Mutating an antibody Fv against a HicB family protein

The target is a HicB family protein from an Elusimicrobiota bacterium, possibly a single domain of it.

Target sequence, whose residues appear below without a chain prefix: MTRSDLALSCVIVRQPKGFTALCLDLDVASEGLSAAKAKRMLQEAVEFYLDSAIENNLPYLRHVPKAQDPRQTSPDSVIEEFVMRVGLAVQARA

Starting Fv, with heavy (HC) and light (LC) chains each numbered sequentially: VH: QVQLQQPGAELVKPGASVKVSCKASGYTFTITAMYWVKQRPGQGLEWIGRIYPFSDRTNYNQKFKGKATLTVDKSSSTAYMQLSSLTSEDSAVYYCAIDTYDYSVIMHYWGQGTSVTVSS VL: DIVMTQSQKFMSTSVGDRVSVTCKASQNILDSLAWYQQKPGQSPKALIYSADERFSGVPDRFTGSGSGTDFTLTISNVQSEDLAEYFCQQLYSLPLTFGAGTKLELK

Folding the sequences together gives this model.
Amino acid sequence: MTRSDLALSCVIVRQPKGFTALCLDLDVASEGLSAAKAKRMLQEAVEFYLDSAIENNLPYLRHVPKAQDPRQTSPDSVIEEFVMRVGLAVQARA
Amino acid sequence: QVQLQQPGAELVKPGASVKVSCKASGYTFTITAMYWVKQRPGQGLEWIGRIYPFSDRTNYNQKFKGKATLTVDKSSSTAYMQLSSLTSEDSAVYYCAIDTYDYSVIMHYWGQGTSVTVSS
Amino acid sequence: DIVMTQSQKFMSTSVGDRVSVTCKASQNILDSLAWYQQKPGQSPKALIYSADERFSGVPDRFTGSGSGTDFTLTISNVQSEDLAEYFCQQLYSLPLTFGAGTKLELK
């Protein structure tokens, strides 16, 4: 089994009724009533997304365009930027 | 065993500048922001700003724009805060702090603080 | 800026008592509230995040509650080592802001 770690750029965006955590390299998002809860939910969503994509041999990288990146469009609402590291079993096929 | 090592004290003259260091160890320096906090007796805790080592992006409390400048040296895992044009109002204890990956925006680990004294 | 108000500057208690420290936000901050403990000569120690979640290693006699604008840190069965100053902090909006603190003193 070949394993590699992905370093995924993420942000947490303040919303009127919660927080959105967004993985910019996968275009995966989650929500929570606090930044910590939103981040925890994003970790779960990313792990599920990656497991599903790898199991079905689908490409998984899907970068959020700069024009839609909250760090560009609404920087005052970005309460946190962070790097999520996930372990990934890379299938050696072809 | 996250550790944030700061100098204990700095004695400086009015009008000068001081650069306070915060040397990090026990975690991956580039994965989380370094926060800086000012504490004066009777004034409580004030958030100065933060810097992201992986991007060099900063956010400052507007109150400290022009007073504080935050930088990092990734090769030495050290964050710096420079305070300029010092006055007696800048005499305080200054802390560096980080959140950790598991606790967003929360200053979980703190340095021991640097006591900056501005004396004429 | 969001103002965090801790209306009680000092609170007197005895070992074994139950005490509640209050914190009020000037606007709705959802659950985005942390509590810190600070003893003289020491840096702050994080106790509670997301209003009601304890950090690892924090005794379960420390309980956070509340949401929106009104928050409470409750210390049950107060111990002598709990005599400290307690600060709330909002984590909803920049700039991050703290309450002025509440000093817990022994009667």
């Amino acid at each position: 089994m070949t394993r590699s770690d992905l370093a995924l750029s993420c942000v947490i965006v303040r919303q009127p009724k919660g927080f959105t955590a967004l993985c910019l390299d996968l275009d995966v998002a989650s929500e929570g009533l606090s930044a910590a809860k939103a981040k925890r939910m994003l970790q779960e969503a990313v792990e599920f997304y990656l497991d599903s994509a790898i199991e079905n041999n689908l490409p998984y990288l899907r970068h959020v365009p700069k024009a839609q990146d909250p760090r560009q469009t609404s920087p005052d609402s970005v309460i946190e930027e962070f790097v999520m590291r996930v372990g990934l079993a890379v299938q050696a096929r072809a | 065993q996250v550790q944030l090592q700061q100098p204990g004290a700095e004695l400086v003259k009015p009008g000068a500048s001081v650069k306070v260091s915060c040397k990090a160890s026990g975690y991956t320096f580039t994965i989380t922001a370094m926060y800086w906090v000012k504490q004066r007796p009777g004034q409580g805790l004030e958030w100065i700003g933060r810097i992201y080592p992986f991007s060099d992006r900063t956010n400052y409390n507007q109150k400290f724009k022009g007073k504080a400048t935050l930088t990092v040296d990734k090769s030495s895992s050290t964050a710096y805060m420079q305070l300029s044009s010092l006055t007696s109002e800048d005499s305080a204890v200054y802390y560096c702090a980080i959140d950790t990956y598991d606790y967003s925006v929360i200053m979980h680990y703190w340095g021991q603080g640097t006591s900056v004294t501005v004396s004429s | 800026d969001i103002v965090m108000t801790q209306s009680q500057k000092f609170m007197s208690t005895s070992v074994g008592d139950r005490v509640s420290v209050t914190c009020k936000a000037s606007q709705n901050i959802l659950d985005s509230l942390a509590w810190y403990q600070q003893k003289p000569g020491q840096s702050p120690k994080a106790l509670i995040y997301s209003a009601d979640e304890r950090f690892s290693g924090v005794p379960d006699r420390f309980t956070g509650s509340g949401s929106g604008t009104d928050f409470t840190l409750t210390i049950s069965n107060v111990q002598s080592e709990d005599l400290a100053e307690y600060f709330c902090q909002q984590l909803y909006s920049l700039p991050l802001t703290f309450g002025a603190g509440t000093k817990l003193e022994l009667k």

All structures and binding effects here are predictions from modelled interfaces, not measurements.

The first step, HC Y52F + LC L91K, is predicted to bind worse than the starting design. HC Y52, in CDR-H2, lies against E81 on a target strand and hydrogen bonds to its backbone. Phenylalanine keeps the packing and extends it to F82, but has no hydroxyl to make the bond. In CDR-L3, lysine at LC 91 only grazes the target's F19 and I79, as leucine did, and brings a charge near those hydrophobic side chains. Either the missing hydroxyl or the poorly paired charge could be responsible. The starting design remains the template.

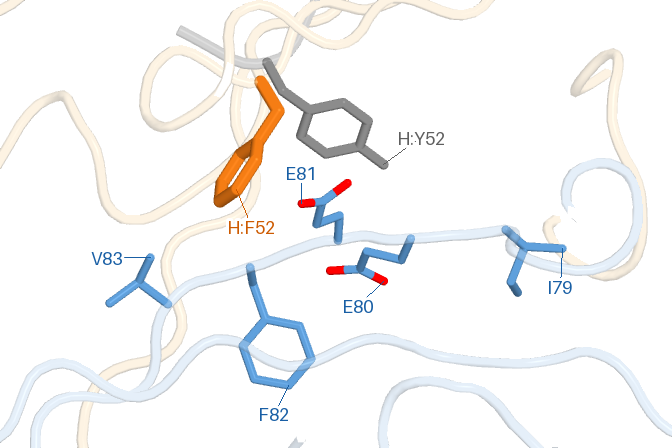
HC Y52F beside the target's I79 to V83, with the old side chain in gray, the new one in orange and target residues in blue. Here and below, any dashes link polar atoms that lie close in one sampled model; only those that persist from model to model count as bonds in the text.

HC Y101F, in CDR-H3, leaves predicted binding about the same. The tyrosine packs against the target's Q43 and M84, hydrogen bonds to Q43, and reaches K39 through its own backbone. Phenylalanine keeps the backbone bond and the M84 contact, trading Q43 for F82. The hydroxyl seems dispensable, perhaps because a bond to an exposed glutamine offers little over a bond to water. The template is unchanged.

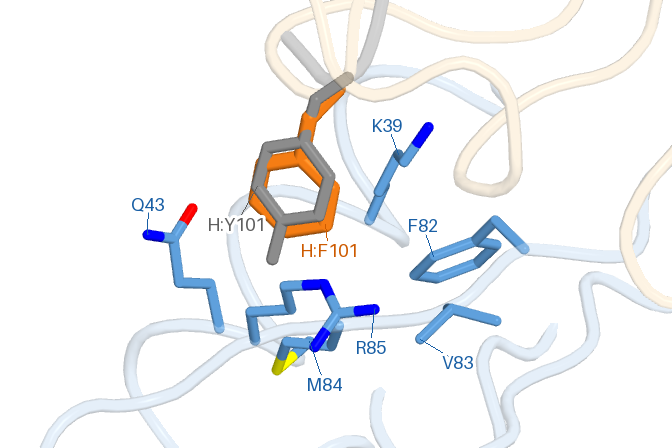
HC Y101F with the target's K39, Q43 and F82 to R85.

With LC L30F + LC Y92A, the Fv is predicted to bind better. LC L30, in CDR-L1, covers only the target's K17 and G18, whereas phenylalanine also spreads over R14, F19 and L33. In CDR-L3, LC Y92 packs against R14 and F19 and bonds to the Q15 backbone. Alanine gives up the Q15 bond, but still touches F19 and bonds to R14 through its backbone. CDR-L1 also gains backbone hydrogen bonds, from LC N28 to R14 and from LC D31 to L33. My reading is that removing one ring makes room for the other and lets the loop settle closer, though the two effects cannot be separated. This pair becomes the template.

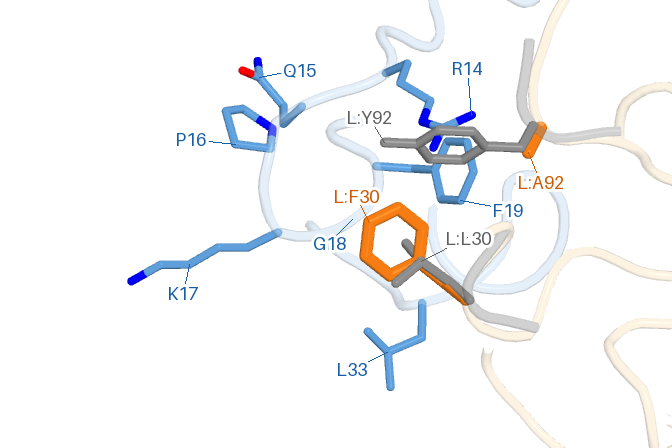
LC L30F and LC Y92A with the target's R14 to F19 and L33.

The calculation is roughly indifferent to HC Y101E + HC Y103D. In this template HC Y101 has its backbone bond to K39 and rests on M84, while its CDR-H3 neighbor HC Y103 only brushes K39. The glutamate merely skims V83 and R85, and the aspartate finds no lasting partner. HC S104 also loses contacts with A35, K39 and E80. Acidic groups near the target's K39 and R85 might offer some compensation, but no salt bridge appears, and the contacts do not explain the tolerance. Neither mutation is kept.

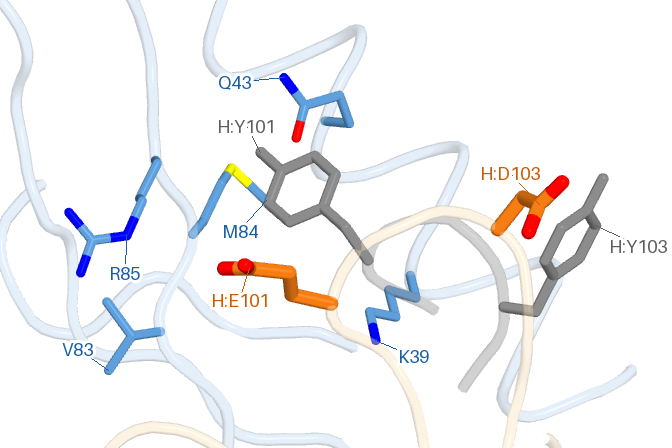
HC Y101E and HC Y103D with the target's K39, Q43, V83, M84 and R85.

HC Y101W + LC L91W is disfavored by the calculation. Tryptophan at HC 101 gives up the K39 and M84 contacts and finds no stable replacement. At LC 91, where leucine was only loosely near F19, A35 and I79, the indole packs on I79 and bonds to its backbone. HC S104 loses the same contacts as in the previous step, so that loss alone is an unlikely explanation. More plausibly, one or both large rings are awkward to accommodate, despite the new hydrogen bond. The template stays.

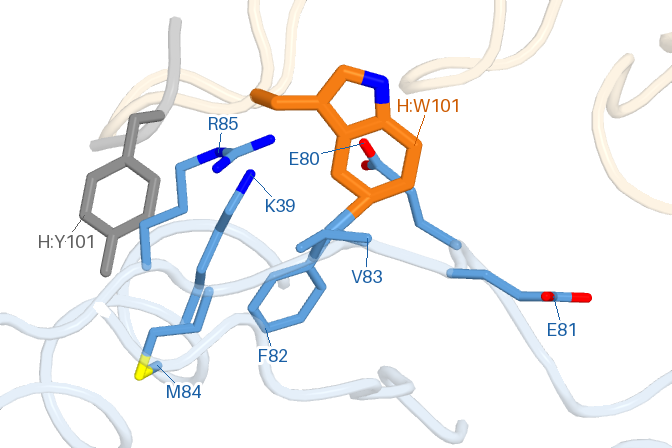
HC Y101W with the target's K39 and E80 to R85.

HC I31Q, in CDR-H1, makes no appreciable difference to predicted binding. Isoleucine leans on the target's R85, while the more polar, flexible glutamine just grazes V83. That contact at the end of the strand apparently contributes little, and the template keeps isoleucine.

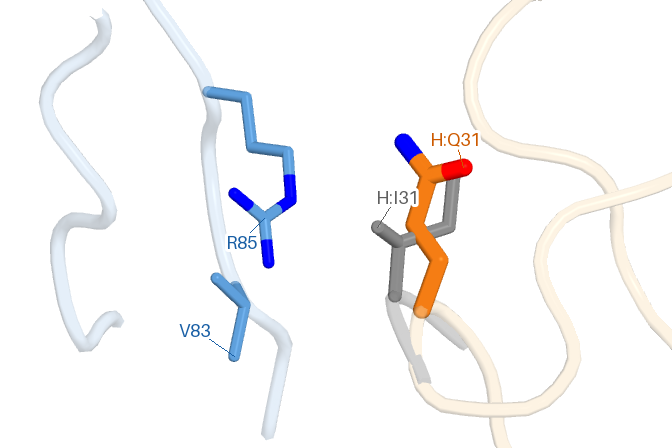
HC I31Q with the target's V83 and R85.

Combining HC Y101F + HC I106A makes the Fv far less likely to bind, by the model. In the template, HC Y101 engages K39 and M84, and HC I106, also in CDR-H3, hardly reaches A36. The double mutant yields no reliable bound arrangement, so there are no new contacts to interpret. HC Y101F was tolerated in the starting design, but that does not establish alanine as the cause, since the combination or the altered light chain could matter. The pair is dropped.

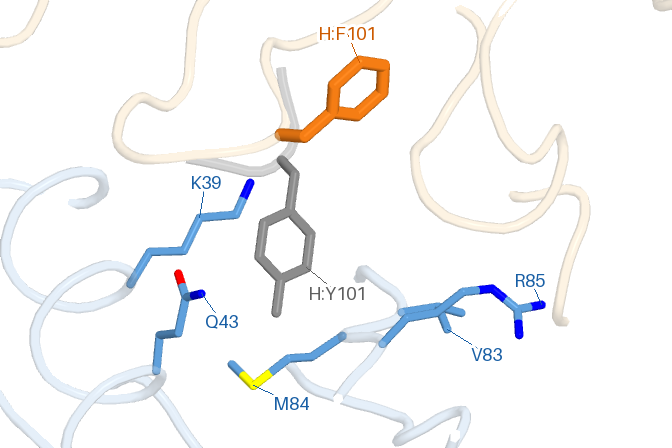
HC Y101F with the target's K39, Q43, V83, M84 and R85.

LC F30L + LC L94Y is predicted to impair binding severely. Back at leucine, LC 30 still touches the target's K17, G18 and F19 but lets go of R14 and L33, and LC S32 loses its contacts with S34 and A35. In CDR-L3, tyrosine at LC 94 turns a glancing approach to V78 and I79 into packing on I79 and a bond to its backbone, while HC R50 loses its own bond to that backbone. The result fits the idea that the LC 30 ring anchors CDR-L1, especially with LC Y92 gone, although the new tyrosine may share the blame. The template retains LC F30 and LC L94.

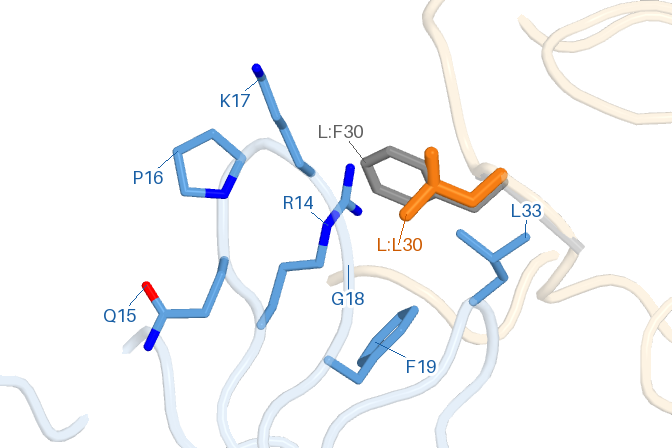
LC F30L with the target's R14 to F19 and L33.

HC R50V + LC L91G is favored by the calculation. HC R50, in CDR-H2, hydrogen bonds to the target's I79 backbone, and valine has no persistent contact. Glycine at LC 91 stays as marginal to F19, A35 and I79 as leucine was. The gains are elsewhere: HC I31 packs on V83 and pairs with it backbone to backbone, and HC R57 packs on R71. Against that, HC Y52 loses its bond to the E81 backbone and HC R57 its packing on E81. Removing bulk, and a charge near hydrophobic I79, may let the target seat more comfortably. That would fit the poorer predictions for the pairs with lysine or tryptophan at LC 91, though no step isolates that position. Both mutations enter the template.

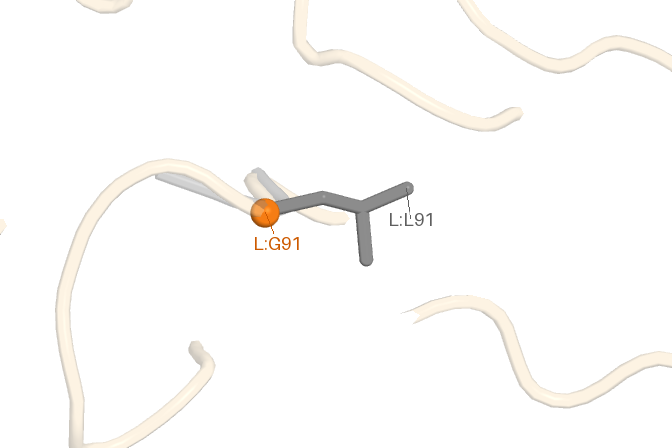
LC L91G, with no target residue close enough to be drawn.

On this template, HC Y101F is predicted to bind about as well as tyrosine. HC Y101 here has its backbone bond to K39, packs on M84 and bonds to the R85 backbone, whereas phenylalanine only skirts K39 and Q43. Losing these with so little effect again suggests that they carry little of the interface. Tyrosine stays.

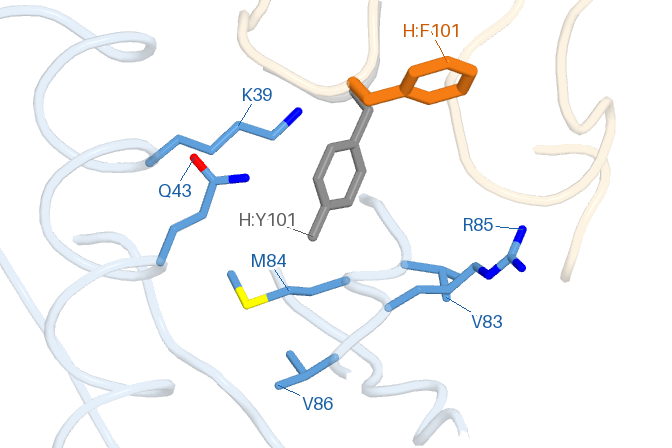
HC Y101F with the target's K39, Q43 and V83 to V86.

HC S55N, in CDR-H2, is essentially neutral in the calculation. Serine is at the edge of contact with the target's E81, and the longer asparagine hydrogen bonds to it. HC Y52 regains its bond to the E81 backbone, while HC V105 comes off A35. The added bonds may barely repay the cost of displacing water, or the lost packing may cancel them. The mutation is not carried forward.

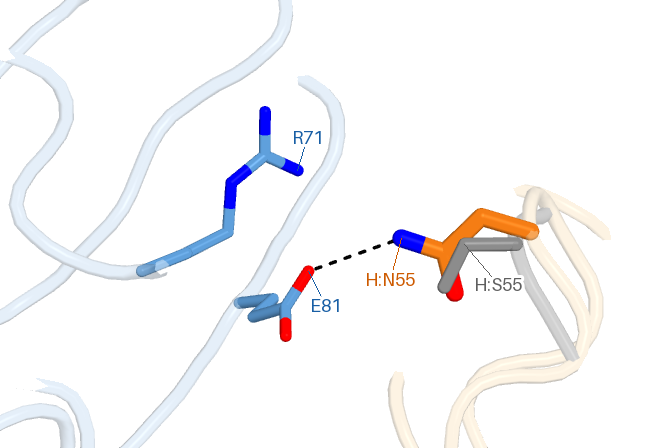
HC S55N with the target's R71 and E81.

For HC R57W + HC T100V, the prediction is much worse binding. HC R57, in CDR-H2, forms a salt bridge with the target's E81 and lies against R71 despite their like charges. Tryptophan abandons both and packs on V78. HC T100, in CDR-H3, scarcely meets K39, and valine makes no regular contact. The backbone pairing of HC I31 with V83 also goes. The lost salt bridge is the most obvious suspect, though valine could disturb the shape of CDR-H3. The template holds.

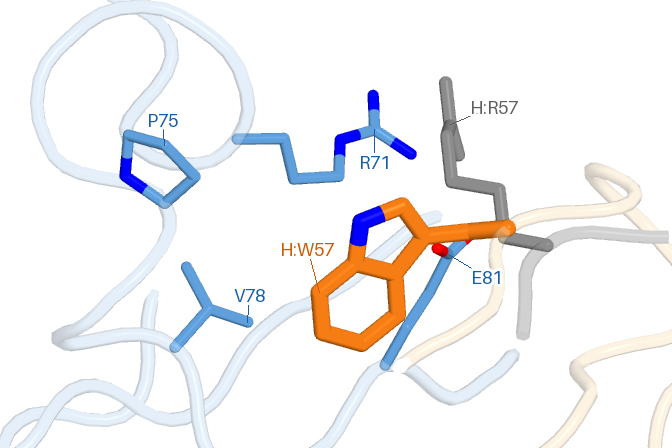
HC R57W with the target's R71, P75, V78 and E81.

HC D99W neither improves nor impairs predicted binding appreciably. This CDR-H3 aspartate sits near the target's E80, so removing its charge ought to relieve some repulsion, but tryptophan makes no consistent contact of its own. Around it, HC S55 gains a bond to E81 and HC Y101 shifts from R85 toward K39 and Q43, while HC I31 loses its V83 bond and HC Y52 its packing on E80. Either the repulsion is mild or these changes offset the relief. Aspartate remains.

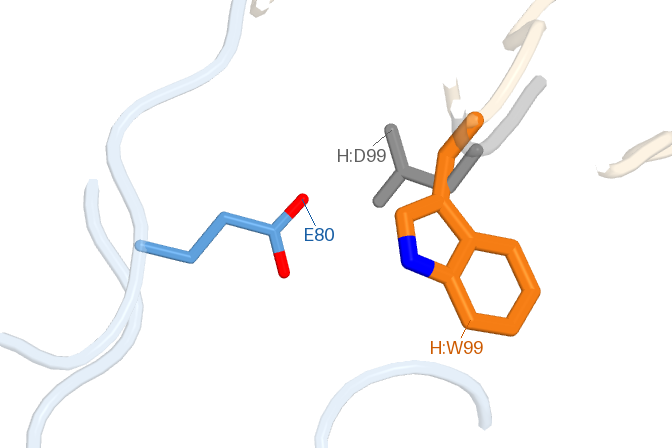
HC D99W with the target's E80.

HC I106A on its own is predicted to improve binding. Neither isoleucine nor alanine holds a contact with the target here, so the effect is presumably indirect, through how CDR-H3 packs. CDR-H2 closes around E81: HC Y52 bonds to its backbone, HC S55 hydrogen bonds to it and HC R57 packs against it. Bonds from HC I31 to V83, HC Y101 to R85 and HC Y103 to K39 are lost. Similar E81 bonds appeared with HC S55N without benefit, so they are at best part of the explanation. The same alanine fared very poorly alongside HC Y101F on the earlier template, which shows how much context matters. It now joins the template.

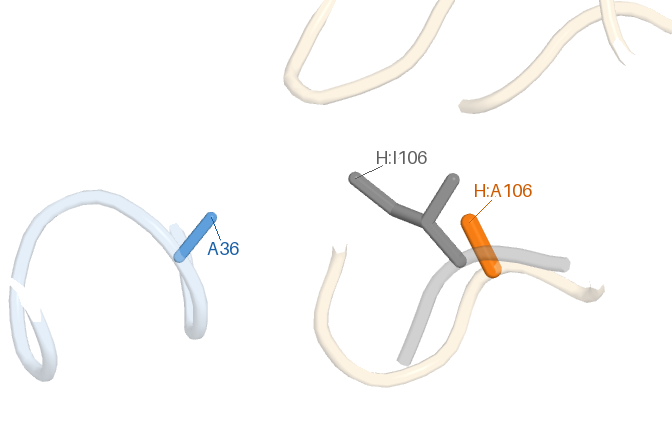
HC I106A with the target's A36.

HC F54I is predicted to bind worse. The CDR-H2 phenylalanine lies across the target's E81, F82 and V83, whereas isoleucine reaches only V83. HC Y52 also loses its bond to the E81 backbone, and renewed packing of HC V105 on A35 does not make up the difference. A broad, flat ring seems to cover this strand better than a branched aliphatic side chain, and the template keeps it.

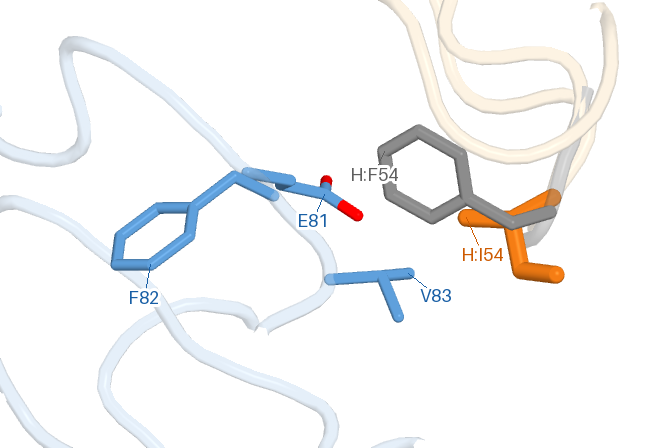
HC F54I with the target's E81, F82 and V83.

The best design carries HC R50V + HC I106A + LC L30F + LC L91G + LC Y92A. It has a confidently modelled interface and is predicted to bind far better than the start.

Final sequence: VH: QVQLQQPGAELVKPGASVKVSCKASGYTFTITAMYWVKQRPGQGLEWIGVIYPFSDRTNYNQKFKGKATLTVDKSSSTAYMQLSSLTSEDSAVYYCAIDTYDYSVAMHYWGQGTSVTVSS VL: DIVMTQSQKFMSTSVGDRVSVTCKASQNIFDSLAWYQQKPGQSPKALIYSADERFSGVPDRFTGSGSGTDFTLTISNVQSEDLAEYFCQQGASLPLTFGAGTKLELK

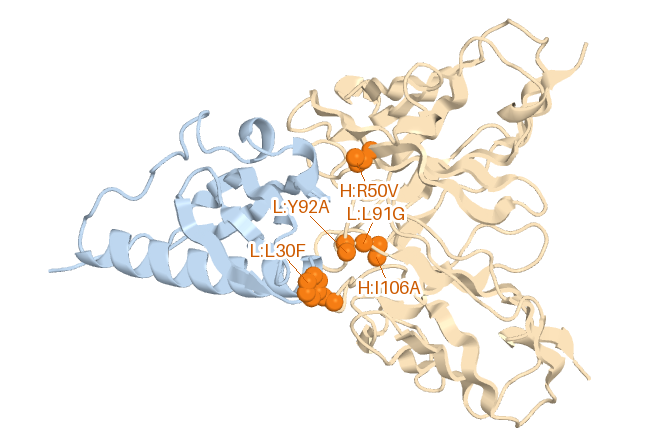
The final complex, with the target in pale blue, the Fv in pale orange and the side chains that differ from the start as orange spheres.

Against this target, the predictions favor aromatic cover on two patches. One is the surface formed by R14, K17, G18, F19 and L33, covered by LC F30 with a small LC A92 beside it. The other is the E81 to V83 strand, which takes the ring of HC F54, with HC Y52 bonding to the E81 backbone and HC R57 supplying a positive partner for its side chain. Between them, the modelled interface has HC S104 bonding to K39 and E80 and HC V105 packing on I79 and E80, while acidic LC D31 and LC E53 pair with K37 and R40; none of these binder positions was varied.

The calculation also favors smaller side chains at HC 50 and LC 91, changed together, and at HC 106 in that setting. HC 31, 55, 99 and 101 tolerate some substitutions without predicted gain. The changes to avoid are an aliphatic replacement for HC F54 and, on the evidence of paired mutations only, shrinking LC F30, removing the HC Y52 hydroxyl or the HC R57 charge, and putting bulk or charge at LC 91 or a ring at LC 94. An extra hydrogen bond alone is a poor guide, as the predictions appear to reward overall fit more.